Substitutions in a minibinder against a bacterial UPF0758 domain-containing protein

The site considered here, on a bacterial UPF0758 domain-containing protein, is a largely nonpolar helical surface bordered by acidic side chains. A binder has to shield the hydrocarbon from water while leaving the neighboring carboxylates either solvated or paired with polar partners. All structures and outcomes described here are computed, and none rests on experimental measurement.

Target sequence: MRTSKDESKEENNINWKHPGGKFRRVGPSSCSEVELLAIILGSGSRGKTAEQIAQQILDKYGTLPDLMGVSLKELIKIKGLKEVKATQIATVFEIARRIVKHLEKE

Starting binder sequence: SRALQRHLESGHARMSRLFDKLIRKAGNDKEMIAKLKAGKDDFTAKKKALSKAVDDAGSDDEIDRVRAAVNSLINYALVYAAGSYVEIKAKQ

Predicted complex (target, then binder):
Amino acid sequence: MRTSKDESKEENNINWKHPGGKFRRVGPSSCSEVELLAIILGSGSRGKTAEQIAQQILDKYGTLPDLMGVSLKELIKIKGLKEVKATQIATVFEIARRIVKHLEKE
Amino acid sequence: SRALQRHLESGHARMSRLFDKLIRKAGNDKEMIAKLKAGKDDFTAKKKALSKAVDDAGSDDEIDRVRAAVNSLINYALVYAAGSYVEIKAKQ
Repeated sequence: MRTSKDESKEENNINWKHPGGKFRRVGPSSCSEVELLAIILGSGSRGKTAEQIAQQILDKYGTLPDLMGVSLKELIKIKGLKEVKATQIATVFEIARRIVKHLEKE
Repeated sequence: SRALQRHLESGHARMSRLFDKLIRKAGNDKEMIAKLKAGKDDFTAKKKALSKAVDDAGSDDEIDRVRAAVNSLINYALVYAAGSYVEIKAKQ
């Protein structure tokens, strides 16, 4: 039996856009760690969505804080995670370190 | 090793000071204060367990695994502090 138009539109939107729409329309706090990481990745690769790649990263390393200590060399071992995407992840953690550095100086 | 113990102790001291600063910055936000105190207590408990693991590590493989765990724990506390700080600022 056919679902409502709204559900069909959401399914189609998921198929060709990343979870950035949820971030913008509902808000950052509505996004899971997988969804946030998928937004950072921007796109999928090698037959996987950005969300699938994000899930693999978290399955291997645990939470986002656990991921923070993982080297670029280790990150690129994950299929679908090239140097650019790994750099994007590492950049988020460098920003976090700098936020803490600013807090220390206050 | 002795160097790894100093690293763990230094990291714990640094992050503990940040937790205390954030608790003061949280003002009357009882929920945030409880979250920060719980985070600080959890961090200290994990630091205690890791300090024992640092003392007990003998082989090169054991030392490498414990070093990684020490760095991960300090990074955990750092992200916790950064996130809490951002949340406090967003409410002001």

The 92-residue binder engages the target through helices 1 and 3. Helix 1 lies against target Leu103, Glu104 and Glu106, while helix 3 extends from target Asp66 and Met68 across Val100 to Glu106. Each variant is compared with the parent sequence, meaning the best design up to that point.

The first variant is H7E+F43L+L78D. Binder His7 (helix 1) and Phe43 (helix 2) make no lasting target contact, whereas Leu78 (helix 3) rests against target Met68, Ala96, Arg97 and Val100. The predicted call is no difference, and the parent sequence stays. Asp78 touches only Val100, but binder Leu18, Tyr85 and Val86 gain contacts with target Val100, His102 and Ile99, respectively, which may offset the loss.

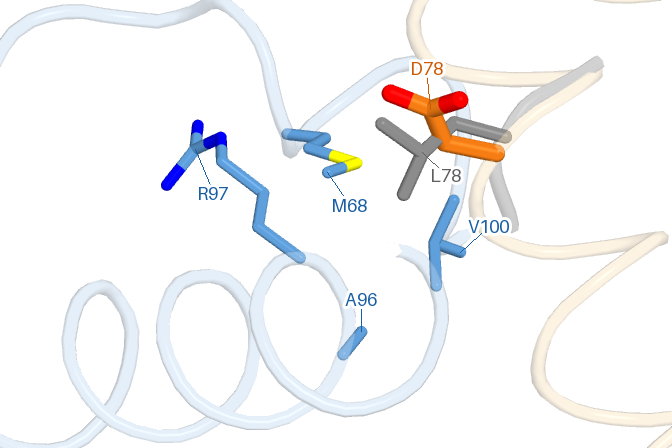
L78D beside target Met68, Ala96, Arg97 and Val100, with the old side chain gray, the new one orange and target residues blue. Each close-up shows one of several predicted models, with close polar atoms joined by dashes; the text follows the consensus of the predictions, so the two can differ.

N75I replaces a helix 3 asparagine that lies against target Met68. After this substitution, the binder is predicted to hold the target more loosely than the parent sequence does. No reliable bound arrangement emerges. Isoleucine might seem suited to a methionine neighbor, but the polar amide or the shape of asparagine may matter more.

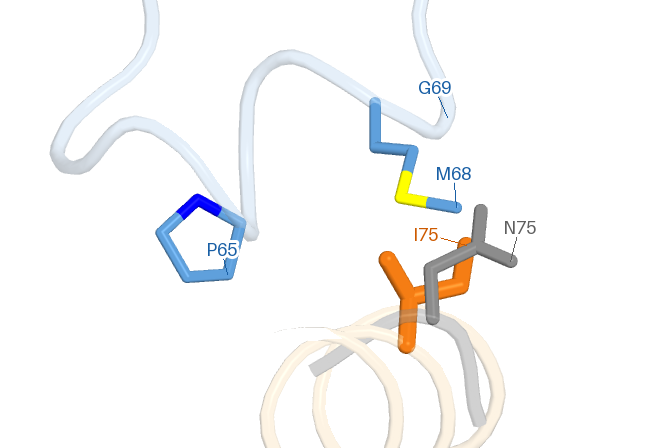
N75I with target Pro65, Met68 and Gly69.

N75V puts a smaller nonpolar residue at the same contact with target Met68. Its computed annotation is affinity-reducing. Again the binder cannot be placed with certainty. Valine and isoleucine both branch next to the backbone and lack side-chain hydrogen bonding, so either property could be responsible.

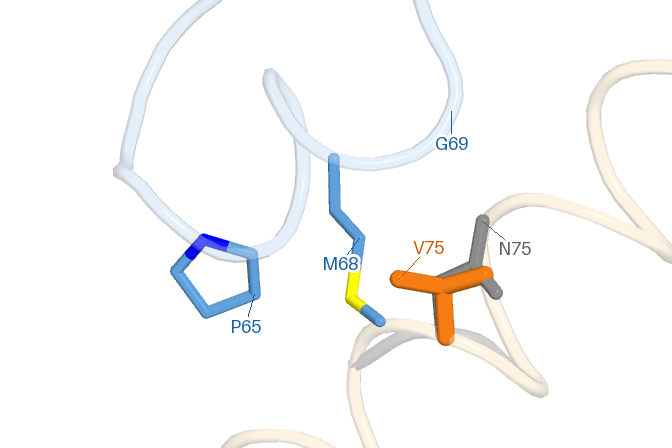
N75V overlaid on the parent pose, with target Pro65, Met68 and Gly69.

K21N alters a helix 1 lysine that touches target Leu103 and hydrogen-bonds to the backbone of Leu103, Glu104 and Glu106. Our calculations indicate that it disfavors complex formation. The binding geometry is uncertain, plausibly because asparagine is too short to reach these groups at the end of the target helix.

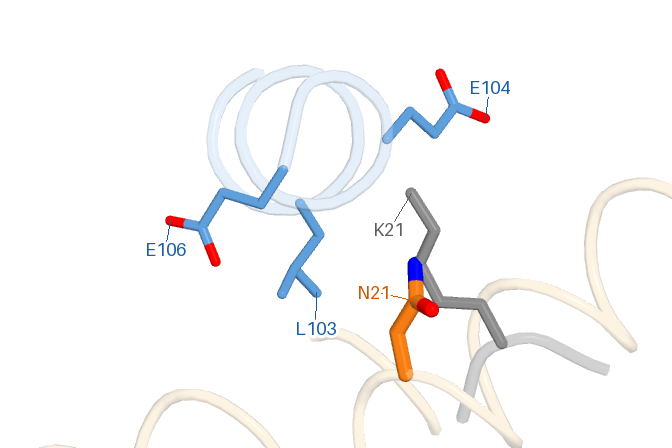
K21N with target Leu103, Glu104 and Glu106.

K21E reverses the charge of that same backbone-binding lysine. Upon this substitution, the complex is expected to form less readily. No dependable pose results, and a carboxylate would probably be repelled by the backbone carbonyls and by target Glu104 and Glu106.

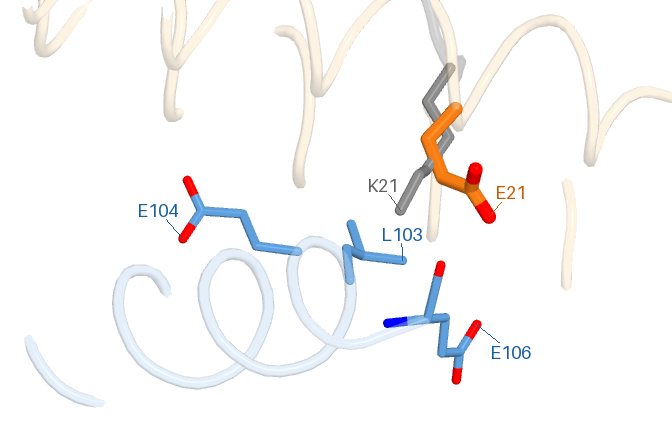
K21E with target Leu103, Glu104 and Glu106.

L22A shortens a helix 1 leucine that sits against target Leu103. Carrying it, the binder is predicted to attach less firmly. Its position on the target becomes ill defined, suggesting that a methyl group cannot replace the nonpolar cover that leucine gives Leu103.

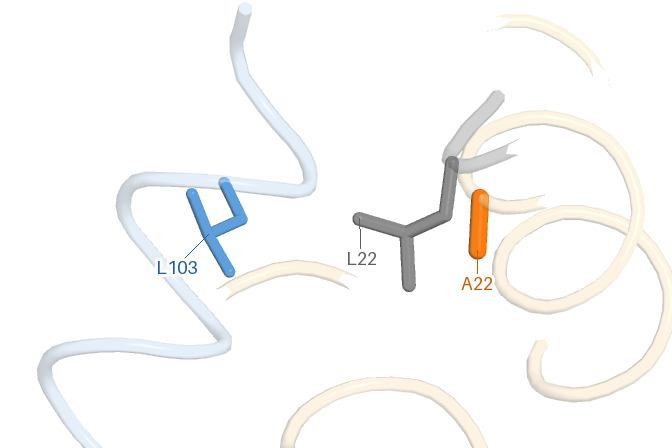
L22A with target Leu103.

L78Y introduces an aromatic ring where binder Leu78 meets target Met68, Ala96, Arg97 and Val100. The computed call is worse. The model offers no trustworthy complex. Since the variant containing the smaller aspartate is tolerated, bulk seems a likelier cause than polarity.

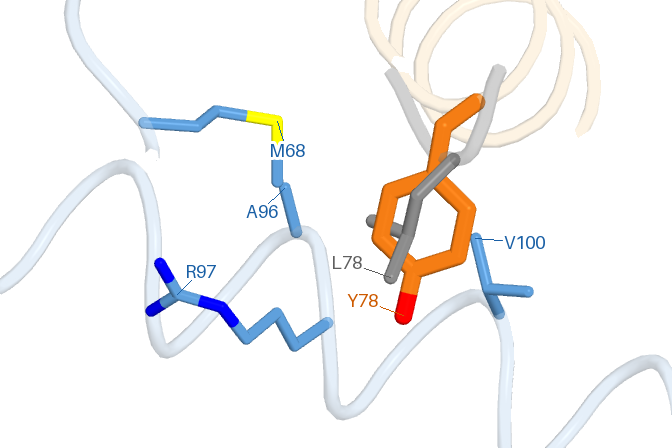
L78Y with target Met68, Ala96, Arg97 and Val100.

A81V enlarges a helix 3 alanine that has no persistent target contact. After A81V, the binder is predicted to hold the target far more tightly, and this variant becomes the parent sequence. Val81 only grazes target Val100 and Leu103. It may fill a gap or steady the binder's helices, but such light contacts do not explain so large a gain.

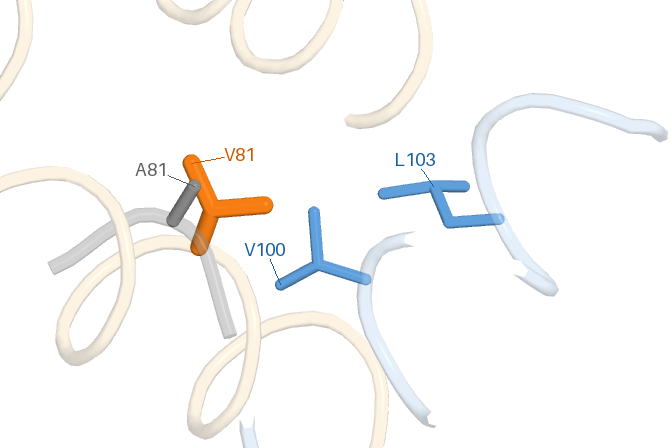
A81V with target Val100 and Leu103.

V79L lengthens a helix 3 valine that just brushes target Pro65 and Met68. The predicted annotation is affinity-enhancing, and V79L joins A81V in the parent sequence. Leu79 settles against target Leu64, Pro65 and Met68, so its added reach probably buries more of this nonpolar patch.

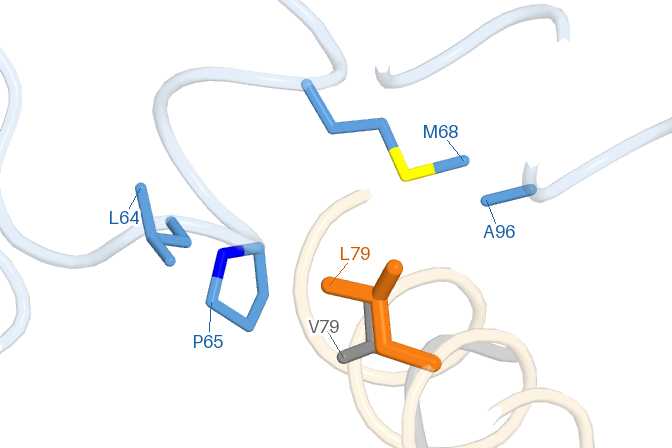
V79L with target Leu64, Pro65, Met68 and Ala96.

Y85R replaces a helix 3 tyrosine that contacts target Ile99, Leu103 and Glu106 and hydrogen-bonds to the last. Our calculations indicate that it is neutral toward complex formation, and it is not retained. Arg85 keeps the Ile99 and Leu103 contacts and forms a salt bridge with Glu106. Binder Ala82 gains target Ala96, while binder Val86 loses Ile99. Apparently either long side chain with a polar tip can serve.

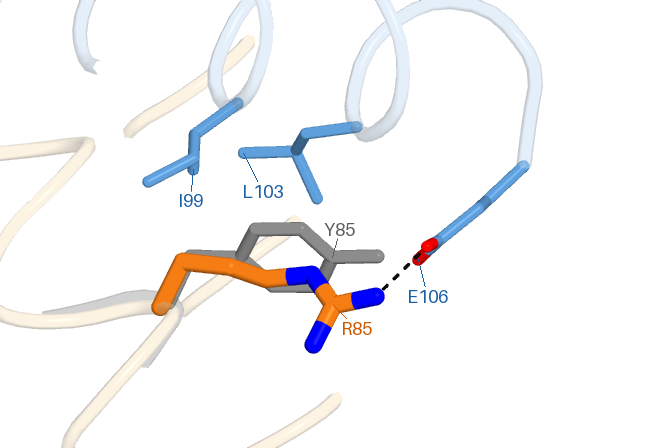
Y85R with target Ile99, Leu103 and Glu106.

L78Q places an amide where binder Leu78 touches target Met68, Ala96, Arg97 and Val100. The complex is expected to form about as readily, and leucine stays. Gln78 keeps only Met68 and Val100, which suggests that this position need not also reach Ala96 and Arg97.

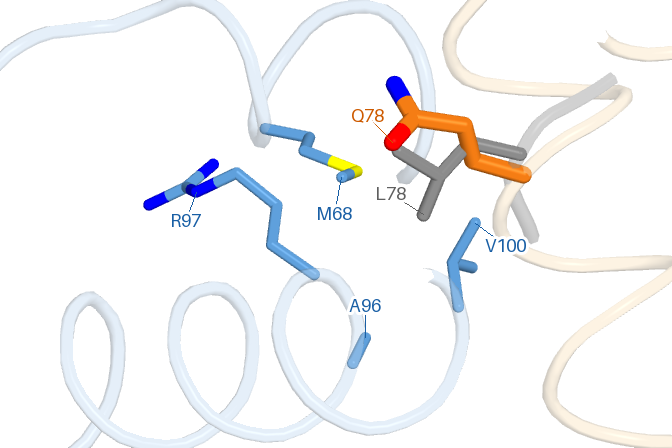
L78Q with target Met68, Ala96, Arg97 and Val100.

S72L replaces a helix 3 serine that touches and hydrogen-bonds to target Asp66. With leucine here, the binder is predicted to attach less firmly. Leu72 contacts target Pro65 and Asp66 without the hydrogen bond, and binder Asn75 loses both its packing against Pro65 and its bond to that residue's backbone. The larger, nonpolar group seems to disrupt a small polar network.

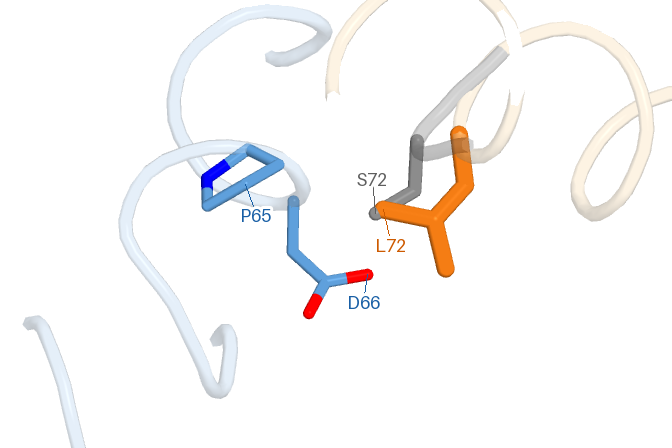
S72L with target Pro65 and Asp66.

R6K exchanges basic residues at a helix 1 position with no stable target contact. The predicted call is no difference, and arginine is kept. Lys6 likewise stays clear of the target, as is reasonable for a conservative change outside the interface.

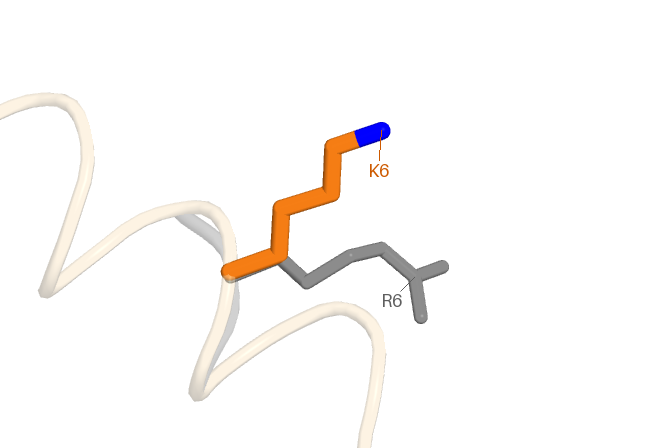
R6K, with no target residue near enough to be drawn.

K21H+L78I+A82S alters both contact helices. Binder Lys21 bonds to the target backbone at Leu103, Glu104 and Glu106, and Leu78 contacts target Met68, Ala96, Arg97 and Val100. Binder Ala82 lightly touches target Ala96, Ile99 and Val100. After these substitutions, the modelled binder holds the target more tightly, and all three enter the parent sequence.

In this variant, His21 hydrogen-bonds to Glu106, Ile78 keeps the leucine's partners except Arg97, and Ser82 fits against Ala96 and Ile99. Binder Met15 and Leu18 now reach target Val100, and binder Leu79 reaches target Phe93. Meanwhile, binder Lys25 loses its packing against target Leu103 and Glu106, and binder Tyr85 its hydrogen bond to Glu106. The helices may sit better on the nonpolar surface, although no single substitution can be credited.

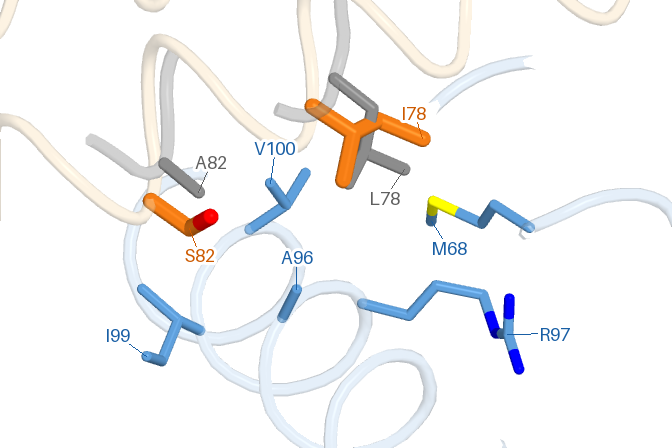
L78I and A82S with target Met68, Ala96, Arg97, Ile99 and Val100.

S82I enlarges the helix 3 serine lying against target Ala96 and Ile99. Its computed annotation is strongly affinity-reducing. Ile82 adds a contact with target Val100, but binder Met15 and Leu18 lose Val100, and binder Leu22 loses target Leu103. The branched side chain probably acts as a wedge that lifts helix 1 away.

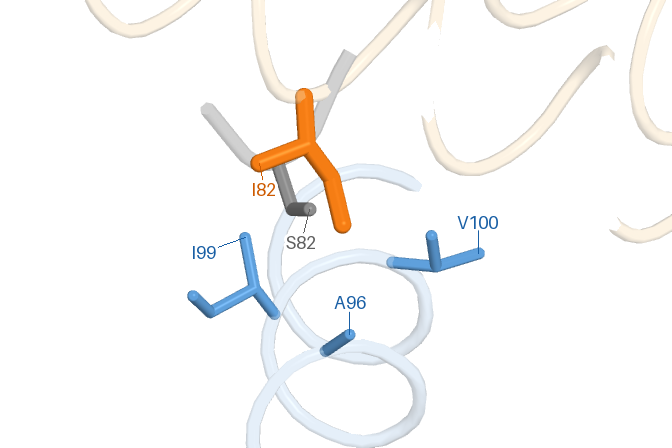
S82I with target Ala96, Ile99 and Val100.

L79K puts a charge where binder Leu79 meets target Leu64, Pro65, Met68 and Phe93. Our calculations indicate that it greatly disfavors complex formation. No credible binding mode is found, consistent with the cost of stripping water from an ammonium group among nonpolar residues.

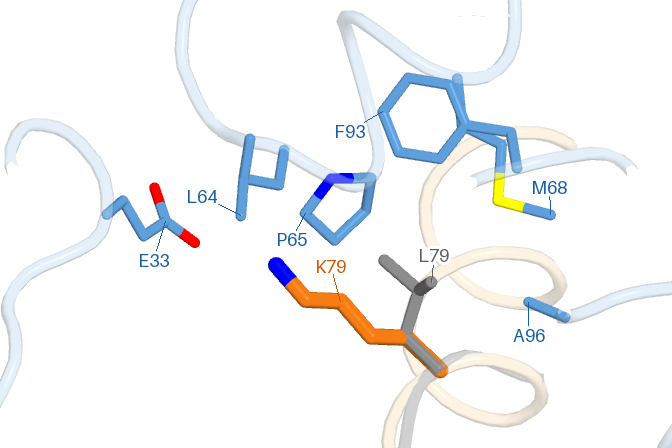
L79K overlaid on the parent pose, with target Glu33, Leu64, Pro65, Met68, Phe93 and Ala96.

S72R replaces the binder serine bonded to target Asp66 with a long basic residue. Upon S72R, the complex is predicted to form less readily. Arg72 touches Asp66 and forms a salt bridge with it, so the contacts alone do not explain the decline. Together with S72L, the result suggests a preference for a compact side chain.

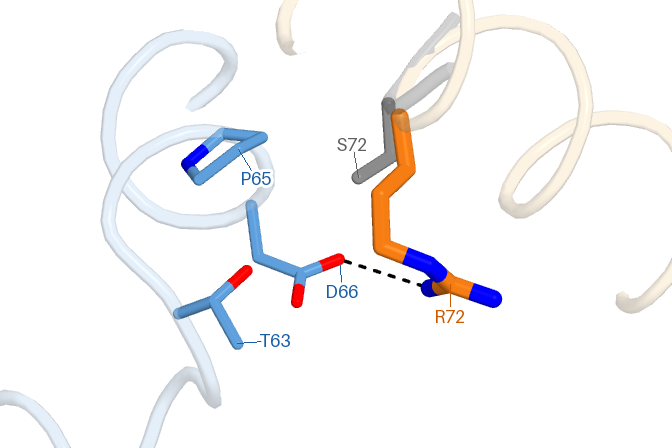
S72R with target Thr63, Pro65 and Asp66.

L22V+K25N+S82L changes binder Leu22, which touches target Leu103; Lys25 on helix 1, which forms a salt bridge with target Glu106; and Ser82, which meets target Ala96 and Ile99. Carrying all three, the binder is expected to attach far less firmly. The bound structure is unresolved. Crowding at 82 and reduced cover at 22 would echo earlier variants, and asparagine cannot form the salt bridge, but these effects are not separable.

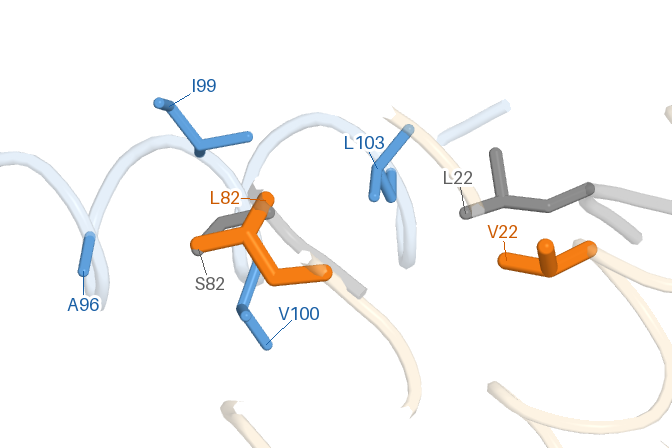
S82L and L22V with target Ala96, Ile99, Val100 and Leu103.

H21K+A49S+S72N changes binder His21 and Ser72, which hydrogen-bond to target Glu106 and Asp66, respectively, and Ala49, which lies outside the interface on helix 2. The predicted call is worse. Lys21 recovers its backbone bonds and Leu103 contact, Asn72 bonds to Asp66, and Ser49 makes no lasting contact. Binder Lys25, Ile78 and Tyr85 gain interactions with target Leu103, Arg97 and Glu106, respectively, while binder Leu18 loses target Val100. That loss or the larger residue at 72 may outweigh the gains, but the cause is not isolated.

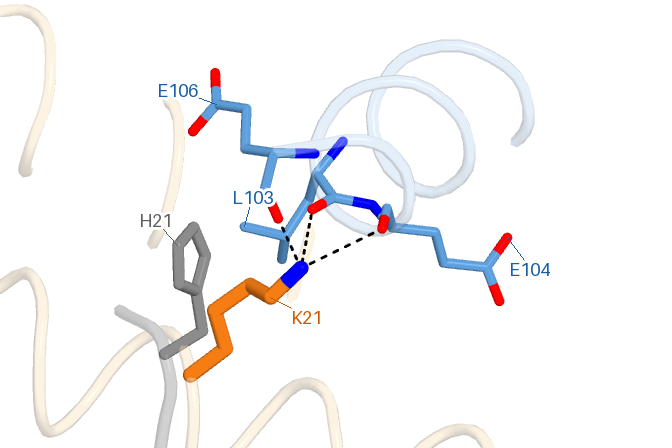
H21K with target Leu103, Glu104 and Glu106.

The best design overall carries K21H+L78I+V79L+A81V+A82S. It is predicted to bind far better than the starting sequence, and its interface is modelled with confidence.

Final binder sequence: SRALQRHLESGHARMSRLFDHLIRKAGNDKEMIAKLKAGKDDFTAKKKALSKAVDDAGSDDEIDRVRAAVNSLINYAILYVSGSYVEIKAKQ

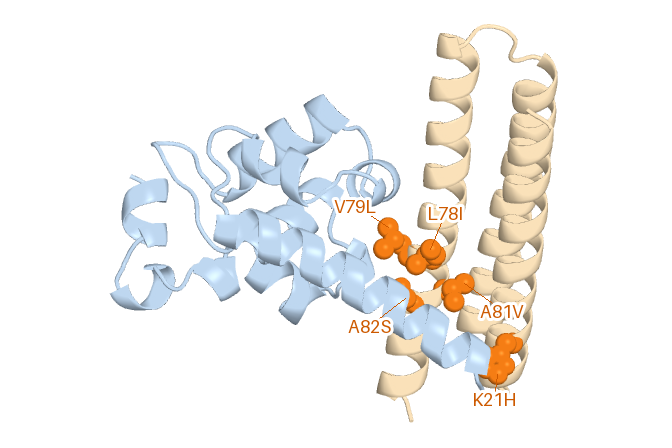
The whole final complex, with the target pale blue, the binder pale orange and side chains that differ from the start as orange spheres.

For this target, the predictions favor a closely fitted nonpolar center. Leucine at binder position 79 covers target Leu64, Pro65, Met68 and Phe93, while binder Met15, Leu18 and Leu22 together cover target Val100 and Leu103. Valine is much preferred to alanine at binder position 81. Position 78 accepts a medium-sized side chain, even a polar one, and position 82 appears to need a small one.

At the edges, the predictions favor polar partners: binder Ser72 for target Asp66, Asn75 for the target Pro65 backbone, Arg14 for target Glu104, and Lys25 with histidine or lysine at 21 near target Glu106. Tyrosine and arginine serve about equally at binder position 85. The binder changes they disfavor are lysine at 79, tyrosine at 78, bulk at 72 or 82, branched nonpolar residues at 75, alanine at 22, and asparagine or glutamate at 21.